Interviewer: The target is a PPOX class F420-dependent oxidoreductase from Dictyobacter, possibly only one domain of it, and its sequence is: MSIEKEQASTPVSFDYLNGEQFILLKTFRKSGQAVPTPVWFAQDQGKLYITTMKGAAKVKRIHNNGSVLLAPCNRGGAVHGPEISGLGRELPLSEQPHAKEVLARKYGLLYKIIMTIGKLRKTQQTILEIQPGQ
The binder is a 65-residue minibinder, and the parent sequence at the outset is: SEAERRVREVERLERDRPQGLVMLRGYYDPDDLSPEERRQLREAERTLREILAPLLAAARAAAAQ

Backbone model:
């Protein structure tokens, strides 16, 4: 019936990311090749939210394969904590306002500036949600 | 004090310019950028730099009052 997967590790949670500014997010091409991207993120109620341009390659990769890997990193992408698995999806529009509010609370003025630049360049924001892996 | 906190926040924003570049790159997805998309990312990075300087100056001026 149910499977005890994930090698009976400690409970998977994102609590160890408290205080972190960046994660190295790995999404996967159809070939299985990992594509690492350092991203800002915000945590809310056990989930992560990541803002990105609608139609970005990582969004398309997550649509094809929602399994992701992530680890805390510095701004240059150098990992400084354990890599764990997650399950990502693009949030439907109805769920995006809350996620945007959470991101704005964490990053403040810089978040507003980045979103304004995106609007000036005629891009549309979307939100990826990541839940811990099983 | 509050004034000292605002100064530290402003100084953090000034130090955070490279972090804003990380957010821009994560937003645009630098992995498979076309030449045009690379140009647009560079222009967005330039805009970030141009916006931050006057904002930091204004915050410092307000904190000094």

Designer: Every structure and every effect I describe is computed: the effects rest on how a structure prediction model scores the interface, not on a measurement.

Interviewer: The first edit is valine 22 to tryptophan, in the binder's first helix. Val22 nestles against the target's Phe22, Pro38 and Arg75. Is this design predicted to bind more or less avidly than the parent sequence?

Designer: Less avidly, by prediction. The model can't place Trp22 with any confidence. Tryptophan is far larger than valine, so it probably doesn't fit there. The parent sequence stays.

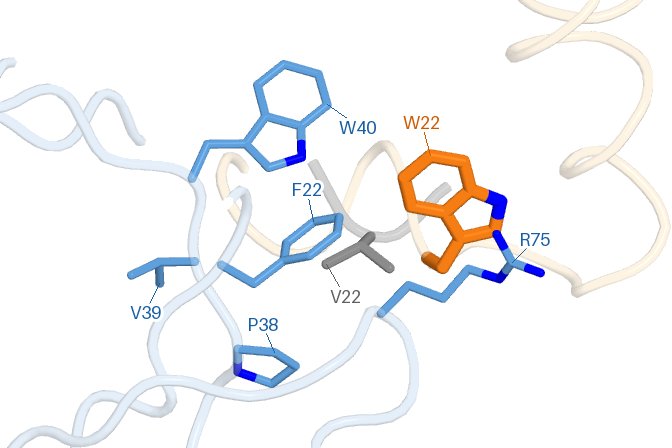
Valine 22 to tryptophan, with the old side chain gray, the new one orange and the target's Phe22, Pro38, Val39, Trp40 and Arg75 blue. These views use one predicted model apiece and draw its polar contacts as dashes; the text follows the consensus of the predictions, so the two can differ.

Interviewer: Next is aspartate 32 to tryptophan, in the loop after that helix. Asp32 forms salt bridges with the target's Arg29 and Arg61. Does the edit make for a weaker predicted binder?

Designer: Yes, weaker. Again the new side chain has no reliable placement. A bulky, mostly nonpolar ring probably suits this charged spot poorly. Asp32 stays.

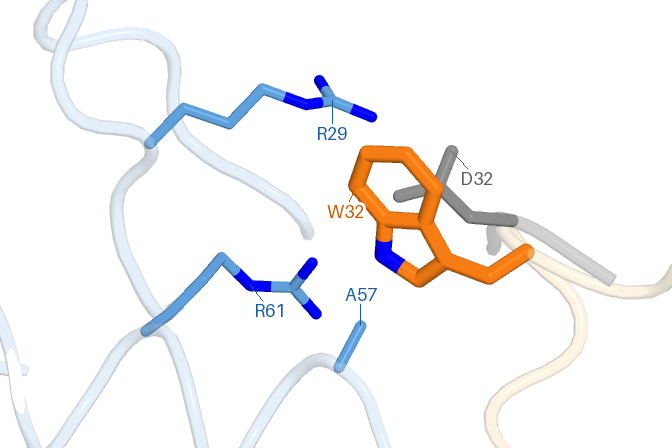
Aspartate 32 to tryptophan, near the target's Arg29, Ala57 and Arg61.

Interviewer: Then glutamine 19 to tyrosine, in the first helix. Gln19 rests on the target's Phe22 and Trp40. Where does the design rank?

Designer: Level with the parent sequence, in the model's estimate. Tyr19 hydrogen-bonds to the target's Gln21 and touches Phe22 and Leu110, but no longer Trp40. The gains and losses may simply cancel. The edit isn't carried forward.

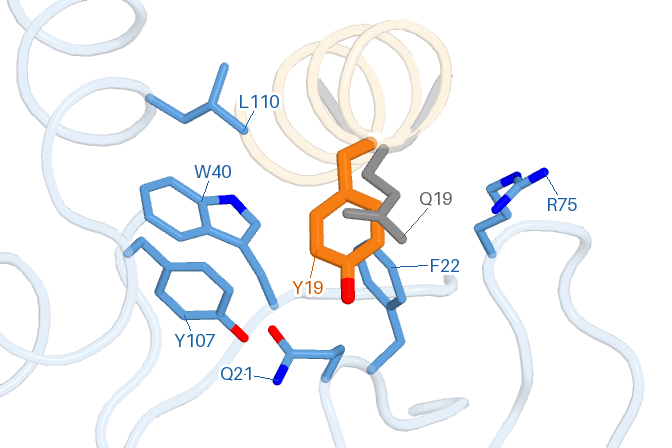
Glutamine 19 to tyrosine, with the target's Gln21, Phe22, Trp40, Arg75, Tyr107 and Leu110.

Interviewer: Now glutamate 37 to arginine, in the second helix, where Glu37 has no lasting contact with the target. Is predicted binding lost?

Designer: No, it's gained, and by a large margin. Arg37 lies against the target's Met53, perhaps through the nonpolar part of its long side chain. Elsewhere, the binder's Asp29 gains a salt bridge with Lys58, while Asp32 loses the one with Arg61. These contacts hardly account for so large a gain. Arg37 joins the parent sequence.

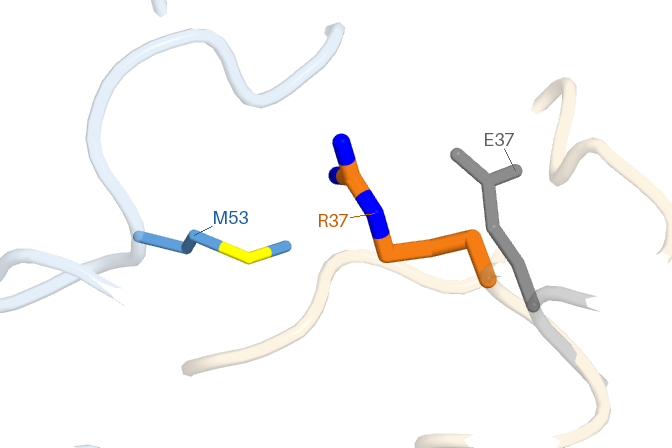
Glutamate 37 to arginine, beside the target's Met53.

Interviewer: With Arg37 in place, methionine 23 becomes valine. Met23, in the first helix, reaches the target's Phe22, Trp40, Tyr107, Leu110 and Ile114, and its backbone hydrogen-bonds to Trp40. Which way does the prediction move?

Designer: Downward. Val23 keeps only Trp40. Valine is shorter, so it likely can't fill the same greasy pocket. Met23 stays.

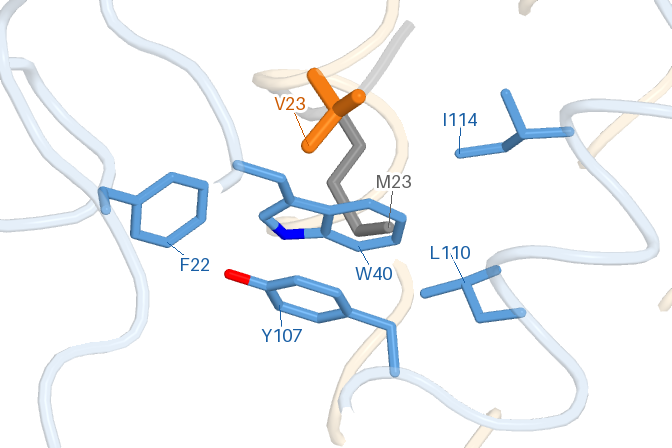
Methionine 23 to valine, with the target's Phe22, Trp40, Tyr107, Leu110 and Ile114.

Interviewer: The next design pairs that same edit with arginine 17 to alanine. Arg17, also in the first helix, makes no steady contact. Is the pair expected to bind more avidly, or less?

Designer: Equally avidly. Val23 now meets the target's Phe22, Trp40 and Ile114, and Ala17 just grazes Leu110. The binder's Ile51 also gains Ile113 and Ile117, which may offset what Met23 gave. Neither edit is kept.

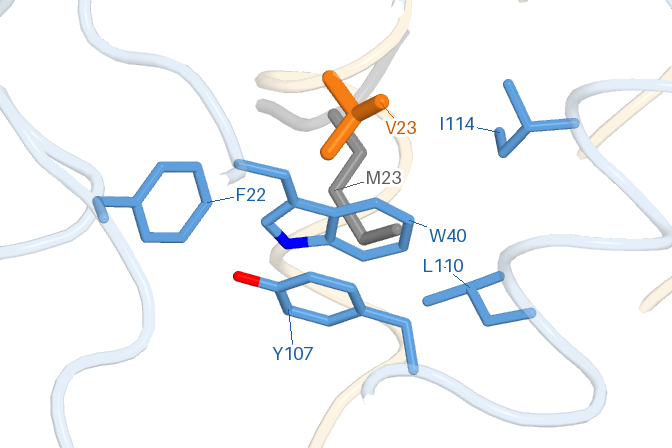
Methionine 23 to valine in the double edit, with the target's Phe22, Trp40, Tyr107, Leu110 and Ile114.

Interviewer: Another pair: methionine 23 to tryptophan and glutamate 43 to tryptophan. Glu43, in the second helix, has a salt bridge and a backbone hydrogen bond to the target's Arg121. Is this a weaker binder, by prediction?

Designer: Yes, far weaker. Trp23 touches Trp40, Thr51, Ile114 and Met115, but loses Phe22, Tyr107 and Leu110. Trp43 leans on Ile117 and can't replace the charge pairing with Arg121. That loss probably hurts, though the pair doesn't show which edit costs more. The parent sequence stands.

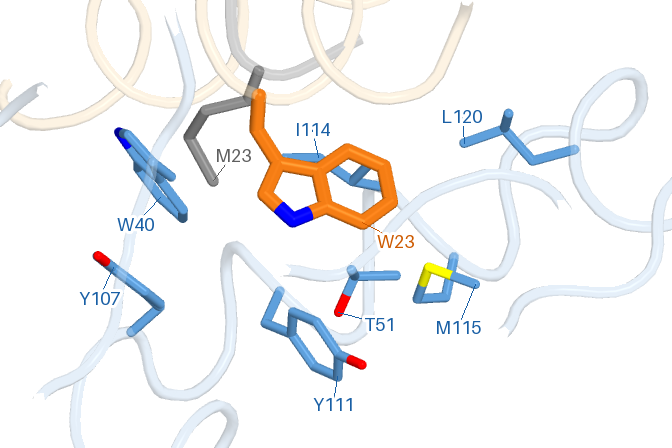
Methionine 23 to tryptophan, with the target's Trp40, Thr51, Tyr107, Tyr111, Ile114, Met115 and Leu120.

Interviewer: Leucine 52 to valine comes next, late in the second helix, where Leu52 only skims the target's Ile113. How does it rank in the prediction?

Designer: Below the parent sequence. Val52 no longer reaches the target, plausibly because it is shorter. Met23 also loses Phe22 and its backbone bond to Trp40, a change so far from position 52 that the contacts don't explain it. Leu52 stays.

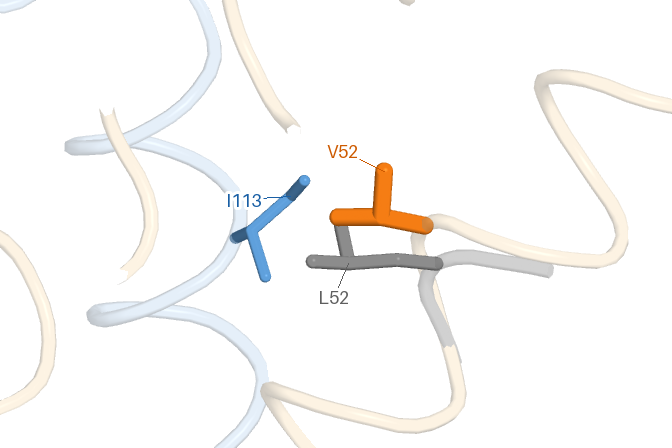
Leucine 52 to valine, near the target's Ile113.

Interviewer: Arginine 17 to alanine now appears alone. Does predicted binding suffer?

Designer: Yes, it declines. Neither side chain touches the target, so the cause must be indirect. Met23 loses Tyr107 and its backbone bond to Trp40, while Ile51 gains Ile113 and Ile117. The contacts don't say why removing Arg17 does this. It stays.

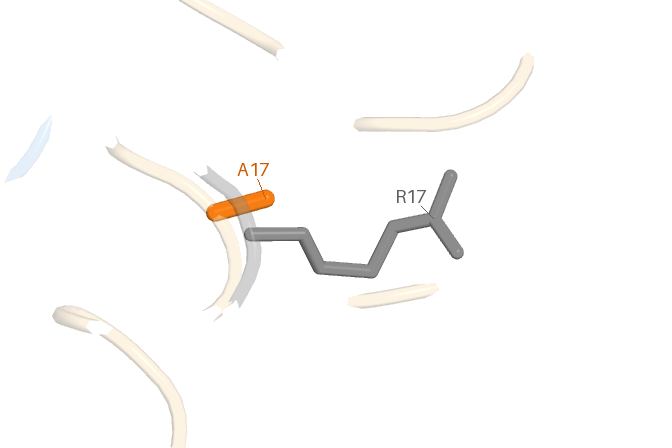
Arginine 17 to alanine, with no target residue close enough to be drawn.

Interviewer: Tyrosine 28 to lysine is at the end of the first helix. Tyr28 rests on the target's Met53 and Thr123. In which direction does this edit push the prediction?

Designer: Downward. Lys28 finds no lasting partner and the whole binder shifts on the target, with Met23 losing Tyr107 and Leu110. Lysine lacks the aromatic ring that covers Met53, a likely part of the cost. Tyr28 remains.

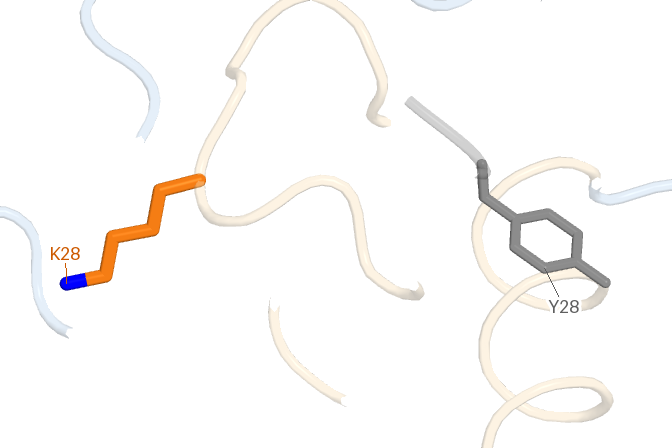
Tyrosine 28 to lysine, with the old binder laid onto the new pose and no target residue close enough to be drawn.

Interviewer: Next, glutamine 19 to aspartate together with tyrosine 27 to valine. Gln19 now bonds to the target's Gln21 and touches Phe22. Tyr27 covers Thr52, Met53, Met115, Thr123 and Gln125, hydrogen-bonds to Thr123, and pairs by backbone with Thr52 and Met53. More avid, or less, by prediction?

Designer: Less avid. Asp19 gains a salt bridge with the target's Arg75. Val27 keeps the backbone bonds but loses Met115, Thr123 and Gln125, as a smaller side chain without a ring or hydroxyl might. That is the likelier cost, but the edits came together. Neither is kept.

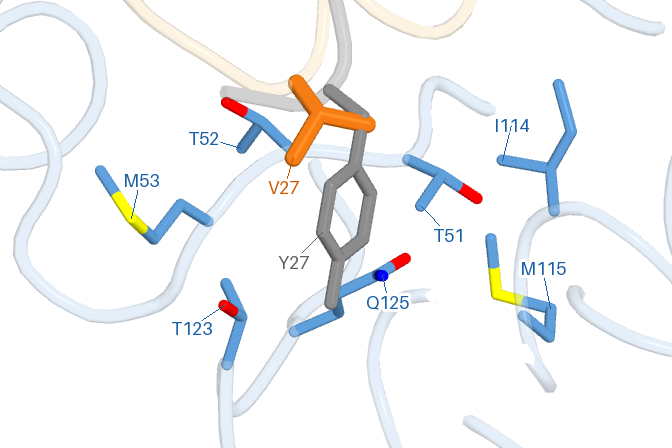
Tyrosine 27 to valine, with the target's Thr51, Thr52, Met53, Ile114, Met115, Thr123 and Gln125.

Interviewer: Aspartate 32 returns, this time changed to asparagine. In the current parent sequence Asp32 has a salt bridge with the target's Arg29 only. Does the edit weaken the predicted binder?

Designer: No, it makes a stronger one. Asn32 has no steady contact at all, so this salt bridge seems dispensable. Gln19 now reaches Trp40, but the contacts don't really explain the gain. Asparagine is close to aspartate in size, unlike the tryptophan tried here earlier. Asn32 is carried forward.

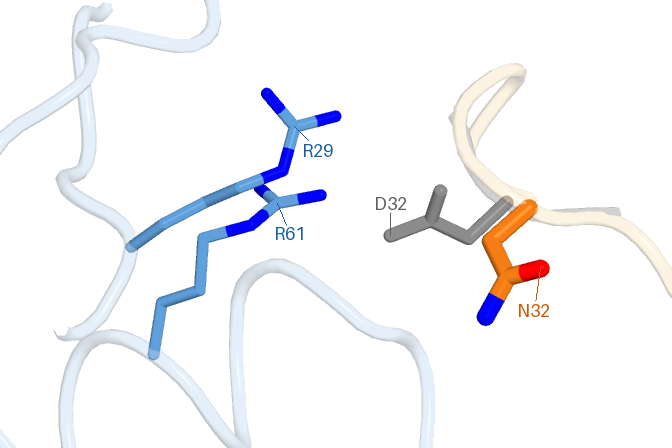
Aspartate 32 to asparagine, near the target's Arg29 and Arg61.

Interviewer: Aspartate 29 to tyrosine follows, at the start of the loop. Asp29's side chain hydrogen-bonds to the backbone of the target's Ala57 and Lys58, and forms salt bridges with Lys58 and Arg61. Where would you rank it?

Designer: Far below the parent sequence, as modelled. Tyr29 has no dependable position. It is bulkier and has no negative charge to offer Lys58 and Arg61, which probably explains much of the drop. Asp29 stays.

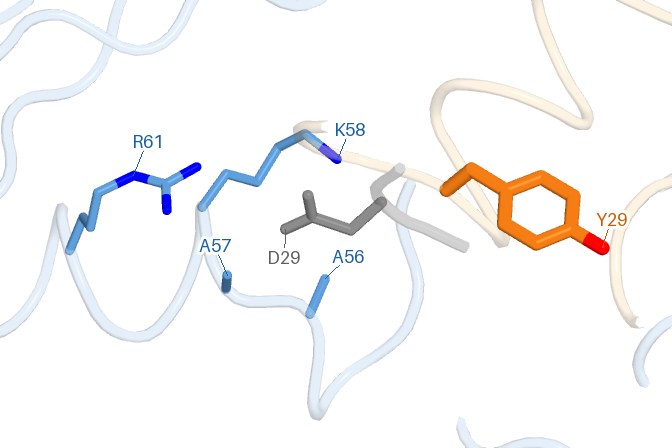
Aspartate 29 to tyrosine, with the target's Ala56, Ala57, Lys58 and Arg61.

Interviewer: Glutamine 19 to aspartate comes back, now with glutamate 11 to leucine. Glu11, early in the first helix, touches nothing on the target. Gln19 hydrogen-bonds to Trp40 and rests on it and Phe22. Is binding expected to be lost?

Designer: No, it's expected to improve. Asp19 forms a salt bridge with the target's Arg75, bonds to Gln21 and keeps Phe22. The new charge pairing may help, but Leu11 has no contact and was never tried alone, so the credit can't be divided. Both edits are carried forward.

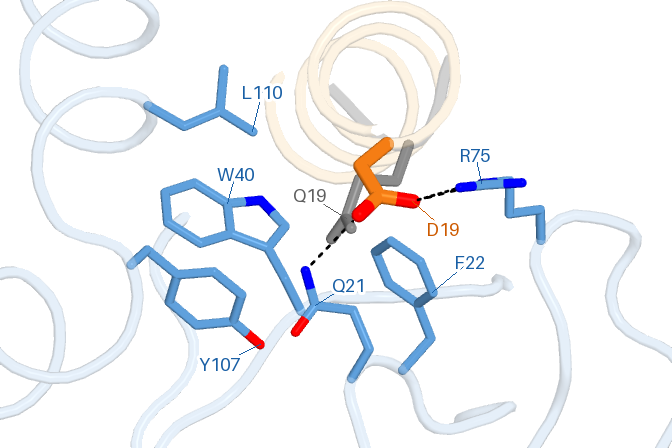
Glutamine 19 to aspartate, with the target's Gln21, Phe22, Trp40, Arg75, Tyr107 and Leu110.

Interviewer: Methionine 23 to valine is tried again, with arginine 25 to tyrosine. Met23 has its full set of contacts, and Arg25 has none. Which way does the prediction go?

Designer: Sharply downward, with neither new side chain reliably placed. Valine's shorter reach may contribute, as it may have done alone, but what Tyr25 adds is unknown. The parent sequence is unchanged.

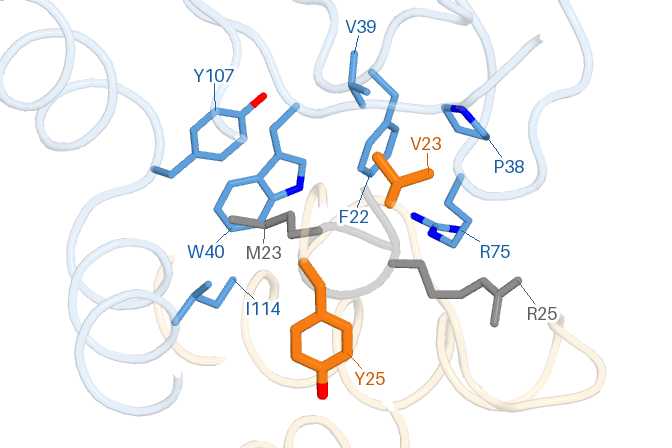
Methionine 23 to valine and arginine 25 to tyrosine, with the target's Phe22, Pro38, Val39, Trp40, Arg75, Tyr107 and Ile114.

Interviewer: Then arginine 15 to alanine with aspartate 31 to threonine. Arg15 brushes the target's Arg75. Asp31, in the loop, touches Val35 and has salt bridges with Arg29 and Arg61. Is the design predicted to bind more or less avidly?

Designer: Far less avidly. Thr31 keeps Val35 and a hydrogen bond to Arg61, but has no charge to pair with the two arginines. That is the likelier cause, though Ala15, which touches nothing, isn't ruled out. Both original residues stay.

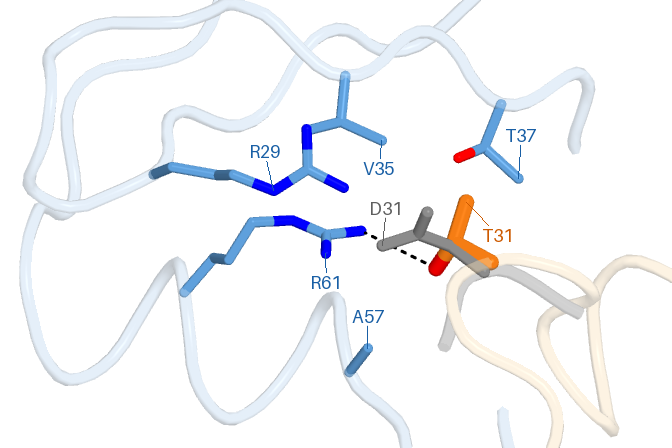
Aspartate 31 to threonine, with the target's Arg29, Val35, Thr37, Ala57 and Arg61.

Interviewer: Arginine 17 to alanine is tested once more, in the current parent sequence, where Arg17 still has no steady contact. Is the result a weaker binder, by prediction?

Designer: Yes, much weaker. Ala17 grazes the target's Leu110, while the neighboring Asp16 loses it. Met23 again loses Tyr107 and its backbone bond to Trp40. The effect is indirect, and its cause remains unclear. Arg17 stays.

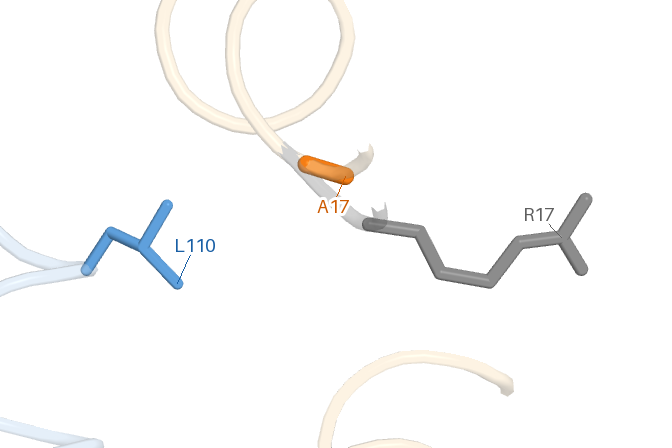
Arginine 17 to alanine, near the target's Leu110.

Interviewer: And methionine 23 to tyrosine, with Met23 still contacting Phe22, Trp40, Tyr107, Leu110 and Ile114. How does it rank?

Designer: Far below the parent sequence, in the prediction. Tyr23 has no trustworthy placement. A rigid, polar-tipped ring probably can't replace methionine's slim, flexible chain. Met23 stays.

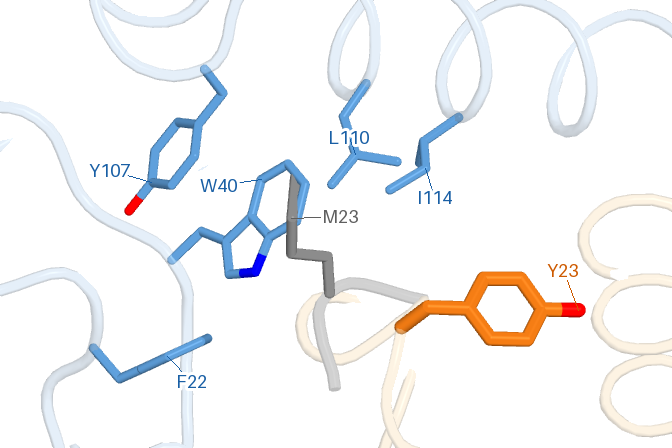
Methionine 23 to tyrosine, with the target's Phe22, Trp40, Tyr107, Leu110 and Ile114.

Interviewer: So which design is the overall best?

Designer: The parent sequence as it now stands, with Leu11, Asp19, Asn32 and Arg37. It is predicted to bind far more strongly than the starting design: SEAERRVREVLRLERDRPDGLVMLRGYYDPDNLSPERRRQLREAERTLREILAPLLAAARAAAAQ

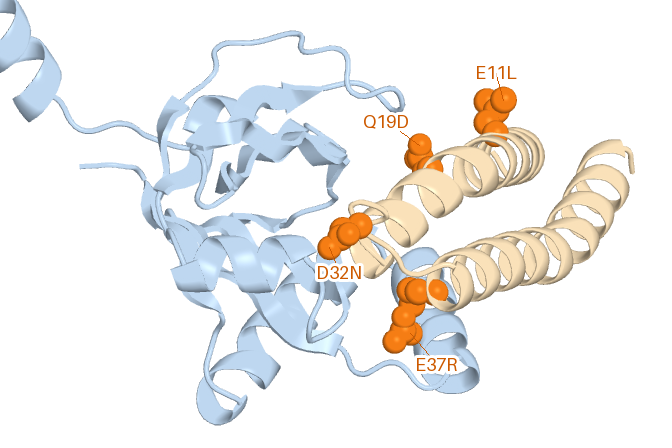
The whole complex, with the target pale blue, the binder pale orange and the side chains that differ from the start shown as orange spheres.

Interviewer: What does this target want from a binder?

Designer: The predictions favor a slim, flexible, nonpolar side chain at position 23, set among the target's Phe22, Trp40, Tyr107, Leu110 and Ile114. Methionine does best there: valine, tyrosine and tryptophan never improve on it, though some of those tests included a second edit. Valine suits position 22, where tryptophan looks too big. Tyr28 earns its place over Met53 and Thr123, and Tyr27 probably does too.

The target's basic residues call for acids in particular places: Asp29 for Lys58 and Arg61 and, with less certainty, Asp31 for Arg29 and Arg61, Glu43 for Arg121 and Asp19 for Arg75. But not every acid matters, since Asn32 outranks Asp32.

On the second helix, the predictions favor arginine at 37, beside Met53, and leucine rather than valine at 52. Arg17 is worth keeping even though it touches nothing.

What to avoid is bulk in tight or charged spots, and the assumption that a residue without contacts is free to change.